# Reading a minibinder's interface with PyrR

The target is PyrR from Pseudomonadota, a bifunctional pyr operon regulator and uracil phosphoribosyltransferase.

Target sequence: MPEVEPLLGELAEGLRRLLAERGVARPCLVGIHTGGVWVAQRLHAALGVAEPLGILDISFYRDDFTRVGMNPAVRPSQIPFEVDERDIVLVDDVLYTGRTIRAALNEIFDYGRPRRVLLAVLVDRGGRELPIQPDVAALRLALGPKEHVKLAGPEPLRLVRVRRDEG

Starting 76-residue minibinder: MSDIIKTAKIEAKLILKMLDNEDGIVKELNREVRDAIDDFFRNAEAGDEKSAIYYFRRALKLHRRWQKALLKAKRQ

Predicted starting complex, target first:
Amino acid sequence: MPEVEPLLGELAEGLRRLLAERGVARPCLVGIHTGGVWVAQRLHAALGVAEPLGILDISFYRDDFTRVGMNPAVRPSQIPFEVDERDIVLVDDVLYTGRTIRAALNEIFDYGRPRRVLLAVLVDRGGRELPIQPDVAALRLALGPKEHVKLAGPEPLRLVRVRRDEG
Amino acid sequence: MSDIIKTAKIEAKLILKMLDNEDGIVKELNREVRDAIDDFFRNAEAGDEKSAIYYFRRALKLHRRWQKALLKAKRQ
């Protein structure tokens, strides 16, 4: 797997260009727990964003949370800025089916009505189940359904590729 | 009791602490969040997980609205 630090640099540059193209001077960054928060922290620092970083725990907004085991550690969402009419950059580490992003959008809209939401991800691995695409991605992969990638961290940040087809 | 309900109880208690810390501000939404949390606990204790989850999701939505209103009130 590629090294994460160069990819973070690429993501920050891509996001900077996107924000300029869209006329976004004062973005609000929101990271999705847990890997998305690590990526968002790096982007926040690199871009010098004035608004404090927003953090989302989307566990209770997932459409399948009644089927999936819950992590007993609870990490409350924190949105330290008004959402109304703001340009929000939603940040995640790995984009797969799009279901995590849908859950995050549902939660964001409970806080207000943003002017827009842009999506930045470290890795787009394909395998979408919803019509959701990132506006910026540092690494694009075409993984099969039995291949996985995850961001390990917080120190160091490493991409780990796993194959489960051992049958 | 399912892991979902156990985790929801933990979050509900954190929400109640946040409401307590700002009890004198945005009183109507504060009460609405508490009412939804009370309904959640009542249904969880009755073993009605479907109803408990419904009221917990309602409490989350109301809590986000309360946080928005609180942020606005504190800026003035």

The site includes a hydrophobic patch around target F60, F65, M70 and V74, and a more polar area around D110 and Y111. Binder helices 1 and 3 face it. All structures and binding changes here are computed, not measured.

Each round mutates the incumbent, the best binder so far.

## Round 1

Before K61E/R75E goes on an order sheet, is it predicted to hurt binding?

Result: Yes, predicted binding suffers greatly. Binder K61 and R75 lie against target D110 and E82, and the variant has no reliable placement. Charge repulsion is plausible, though neither mutation is isolated. The starting design stays.

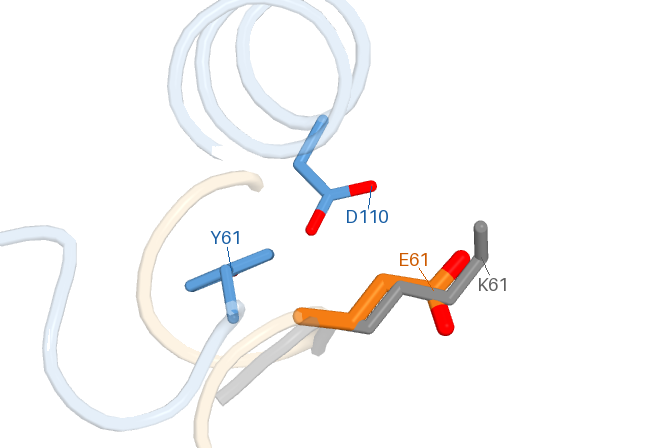
K61E is shown with the old side chain gray, the new one orange, and target Y61 and D110 blue. Each close-up shows one of several predicted models, with close polar atoms joined by dashes; a bond that most other predictions lack is treated as absent in the text.

## Round 2

Is E11M/K61R an upgrade over the incumbent?

Result: Yes, it is a predicted upgrade. Binder M11 keeps the glutamate's contacts with target F60 and V74 and adds D57 and P76, while binder I15 and M18 also reach P76. Binder R61 only grazes target Y61 and D110, and binder R64 loses its hydrogen bond to target Y111. Methionine probably suits the greasy patch better than a charge does, but the credit cannot be divided. Both mutations carry forward.

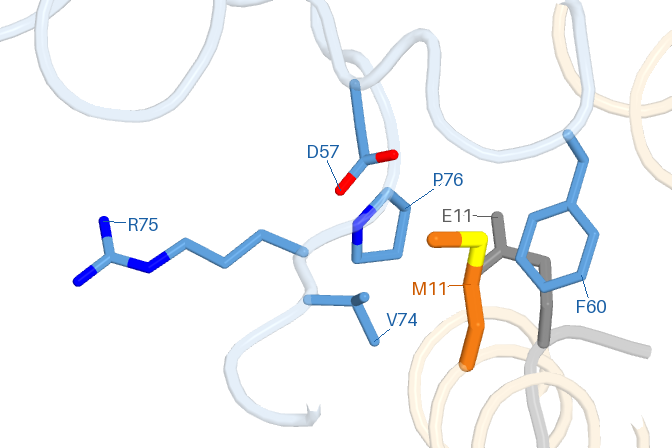
E11M is shown with target D57, F60, V74, R75 and P76.

## Round 3

Claim: M11L/L71M/R75N and the incumbent bind about equally. True or false?

Result: False; predicted binding is far worse. Binder M11 rests in the target's F60 patch, L71 against target P80 through E82, and R75 against E82. The variant finds no dependable fit, perhaps because both regions are disturbed at once, and is dropped.

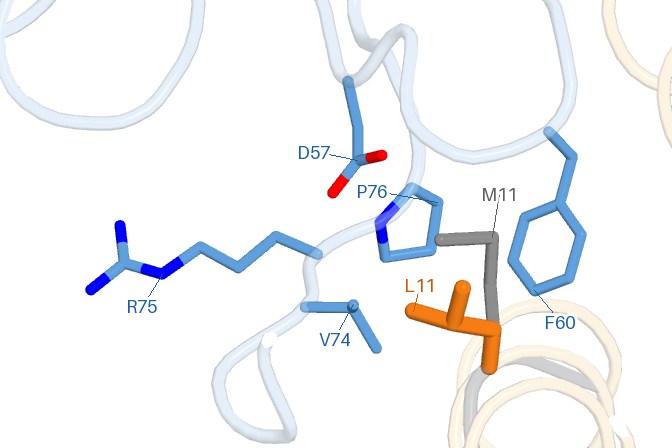
M11L is laid onto the earlier pose, beside target F60, V74 and P76.

## Round 4

Does I53M hurt binding?

Result: No, it is predicted to help, and it carries forward. Binder I53 leans on target F65, whereas M53 merely brushes F60. Binder D3, I4 and I10 gain contacts with target M70, F60 and P72, respectively, while some others lapse. The benefit may come indirectly, from how helix 1 settles.

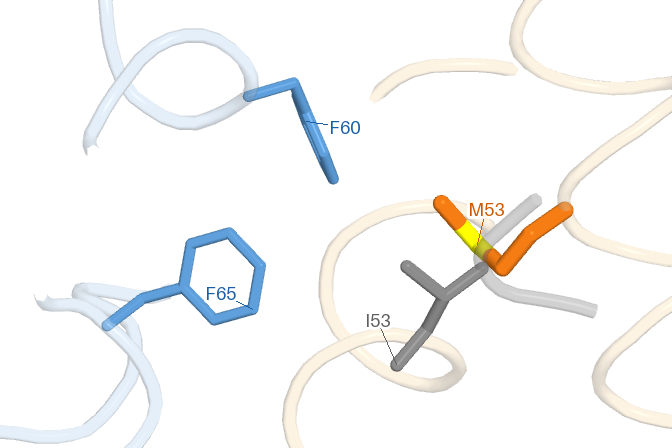
I53M is shown with target F60 and F65.

## Round 5

Is I4V an upgrade for binding?

Result: No, the prediction is a sideways move. Binder I4 touches target F60 and F65, while V4 touches F65 and M70, and binder D3 loses M70. Either small branched side chain seems adequate. The incumbent stays.

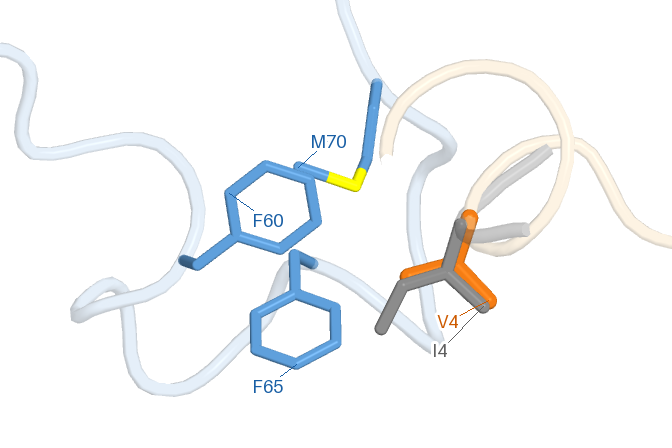
I4V is shown with target F60, F65 and M70.

## Round 6

Claim: D3N leaves binding about the same. True or false?

Result: False; modelled binding is far worse. Binder D3 lies against target M70, and the variant cannot be placed with confidence. That contact does not explain so large a loss. The mutation is dropped.

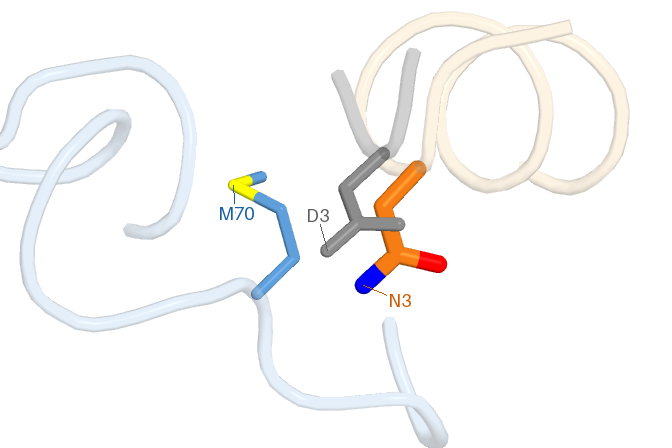
D3N is shown with target M70.

## Round 7

Before I4F/A8W/K68L is ordered, should we expect it to hurt binding?

Result: Yes, predicted binding falls sharply. Binder I4 and A8 sit against target F60, while binder K68 only skims target Y111. No credible arrangement emerges for the variant. The new aromatic rings may crowd F60, although no mutation is tested alone. The incumbent stays.

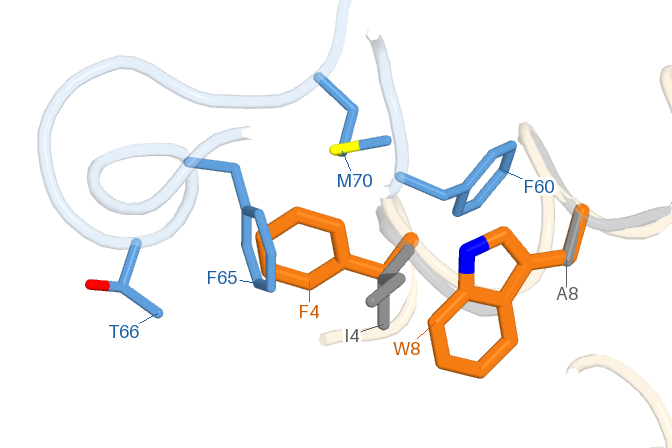
I4F/A8W is laid onto the earlier pose, beside target F60, F65, T66 and M70.

## Round 8

Is R64W an upgrade over the incumbent?

Result: No, it is a large predicted downgrade. Binder R64 forms a salt bridge with target D110, hydrogen-bonds to Y61 and lies against Y111. Tryptophan lacks the positive charge and probably cannot sustain this network. With no reliable placement, the variant is dropped.

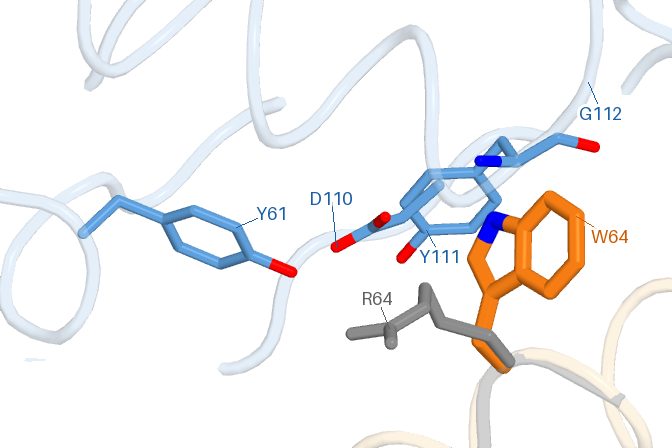
R64W is laid onto the earlier pose, beside target Y61, D110 and Y111.

## Round 9

Claim: M18F and the incumbent bind about equally. True or false?

Result: False; the variant is predicted to bind far worse. Binder M18 rests on target P76 and Q78, and with phenylalanine the binding geometry becomes uncertain. A rigid ring may not fit where a flexible chain does. The incumbent stays.

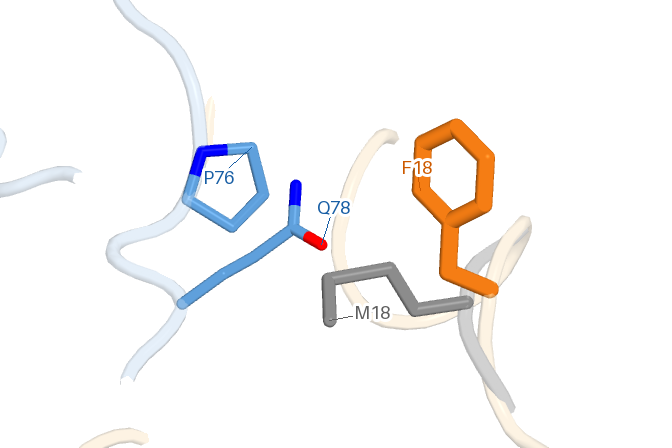
M18F is laid onto the earlier pose, beside target P76 and Q78.

## Round 10

Does L71F hurt binding?

Result: No, it is essentially neutral in the model. Binder L71 meets target P80 and F81, while F71 keeps only P80. A new salt bridge between binder K68 and target E82 may compensate. The incumbent stays.

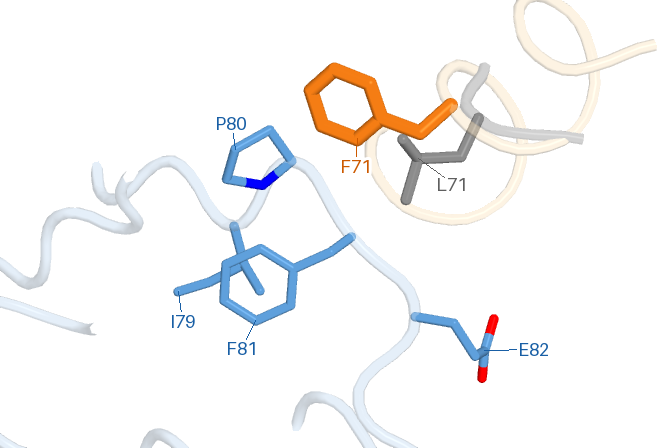
L71F is shown with target I79, P80, F81 and E82.

## Round 11

Is D3N/L14P/R57E an upgrade?

Result: No, it is a predicted downgrade, and is dropped. Binder R57 hydrogen-bonds to the backbone of target F60, whereas E57 holds no lasting contact. Binder P14 still meets target P76, but proline may strain helix 1. Either could contribute. Binder N3 touches target G69 and M70 here, so asparagine does not always prevent a fit.

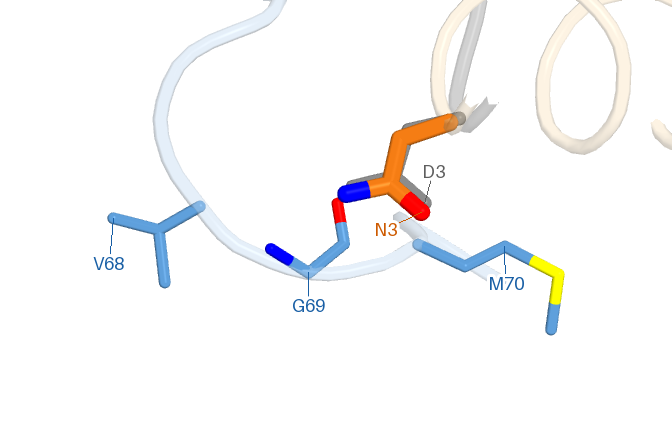
D3N is shown with target V68, G69 and M70.

## Round 12

Claim: I4V/L14Q/R65D and the incumbent bind about equally. True or false?

Result: False; the variant is predicted to bind better. Binder V4 still meets target F60 and F65, Q14 still meets target P76, and binder position 65 has no consistent partner before or after. Nearby, binder T7 trades contact with target M70 for a hydrogen bond to the N71 backbone, while binder D3 gains target G69 and K6 gains M70. Helix 1 may sit better on this loop, but the responsible mutation is unclear. All three carry forward.

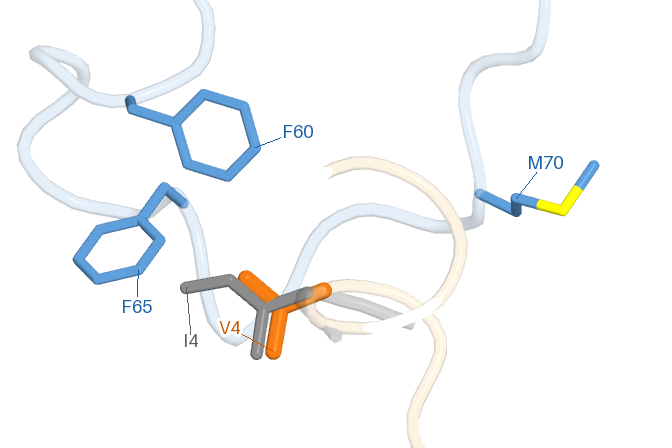
I4V is shown with target F60, F65 and M70.

## Round 13

Before R75S goes on an order sheet, does it hurt binding?

Result: No, the predicted effect is essentially neutral. Binder R75 forms a salt bridge with target E82, and serine makes no persistent contact. That bridge appears dispensable. The incumbent stays.

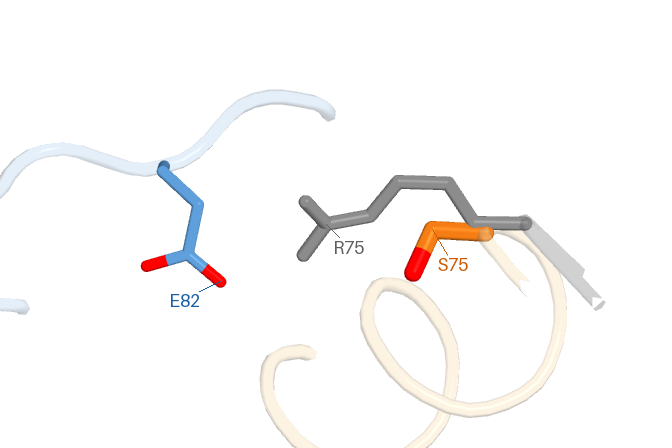
R75S is shown with target E82.

## Round 14

Is M18P/F56W/R64N an upgrade over the incumbent?

Result: No, it is a steep predicted downgrade. The mutations alter binder contacts with target P76 and Q78, F60, and the D110 area, respectively, and leave no trustworthy placement. Helix distortion, crowding and a lost salt bridge are all possible causes. The variant is dropped.

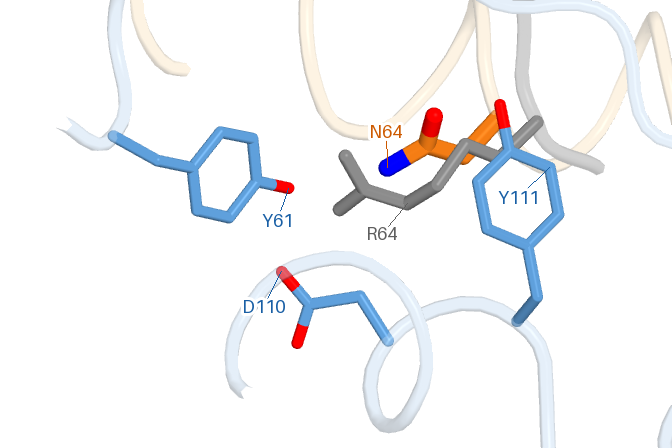
R64N is laid onto the earlier pose, beside target Y61, D110 and Y111.

## Round 15

Claim: D3L/M11F leaves binding about the same. True or false?

Result: False; computed binding is far worse. Binder D3 touches target G69 and M70, and binder M11 nestles among target D57, F60 and V74 through P76. The variant has no convincing fit. Phenylalanine may be too rigid there, but D3L could also be responsible. The incumbent stays.

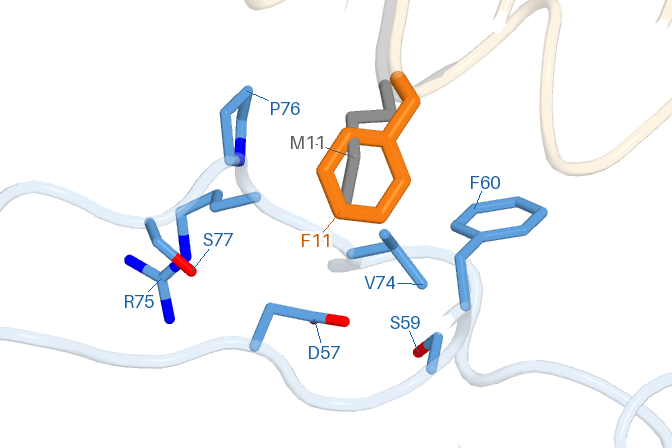
M11F is shown with target D57, F60, V74, R75 and P76.

## Round 16

Does K6M/Q67E hurt binding?

Result: Yes, predicted binding suffers greatly. Binder position 6 keeps its contact with target M70. Binder Q67 hydrogen-bonds to target Y111 and the backbones of S77 and I79, while E67 retains only the Y111 bond. Glutamate's lack of an amide donor is a likely cause, though K6M is not excluded. Both are dropped.

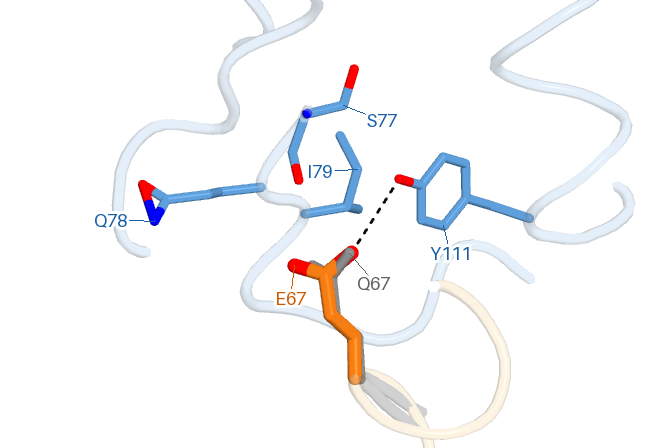
Q67E is shown with target S77, Q78, I79 and Y111.

## Round 17

Is T7L/A8I an upgrade for binding?

Result: No, it is a large predicted downgrade. Binder T7 touches target F60 and V74 and hydrogen-bonds to the N71 backbone, whereas L7 only grazes N71 and P72. Binder I8 keeps contact with target F60 and binder L60 gains it, but binder V4 loses it and D3 leaves target G69 and M70. Added bulk and the missing hydroxyl may displace helix 1. The incumbent stays.

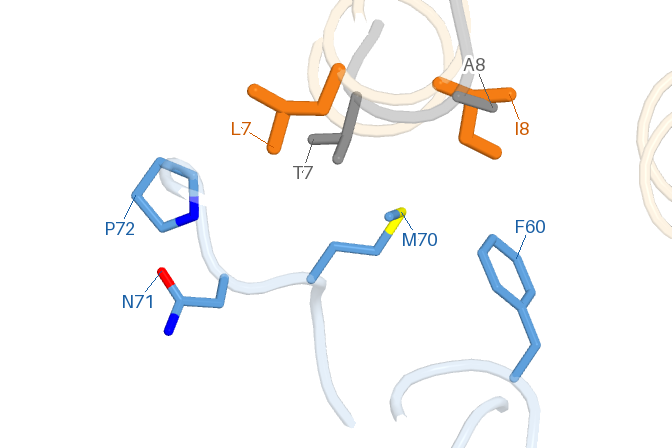
T7L/A8I is shown with the old binder laid onto the new pose, beside target F60, M70, N71 and P72.

## The resulting design

The best design comes from round 12 and carries I4V/E11M/L14Q/I53M/K61R/R65D. It is predicted to bind far better than the start, with a confidently modelled interface.

Final sequence: MSDVIKTAKIMAKQILKMLDNEDGIVKELNREVRDAIDDFFRNAEAGDEKSAMYYFRRALRLHRDWQKALLKAKRQ

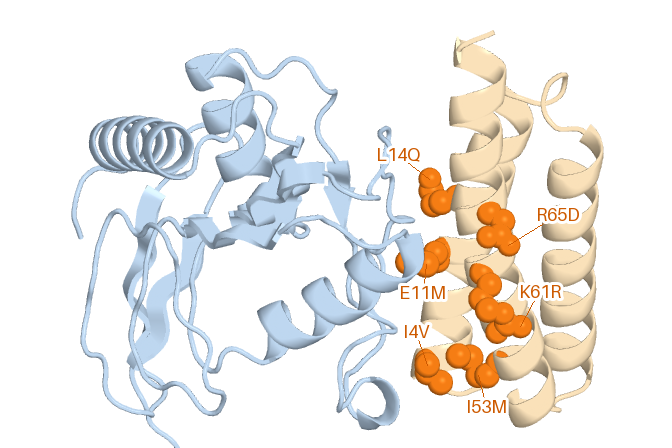
The final complex shows the target in pale blue and the binder in pale orange, with side chains that differ from the start as orange spheres.

## What PyrR wants from a binder

On binder helix 1, the predictions favor compact residues near target F60: valine or isoleucine at 4, alanine at 8, and threonine at 7, which also bonds to the target's N71 backbone. They favor flexible methionines at 11 and 18, around target P76.

On helix 3, they favor methionine at 53, arginine at 64 against target D110 and Y61, and hydrogen-bond donors at 57 and 67 facing the target backbone. Binder position 71 accepts leucine or phenylalanine, and 75 arginine or serine.

The predictions argue against aromatic replacements at binder positions 18 and 64 and, for unclear reasons, against replacing D3. Less certainly, because these mutations come in groups, they disfavor bulk at 4, 7 and 8, leucine or phenylalanine at 11, proline within helix 1, and acidic residues at 57, 61 and 67.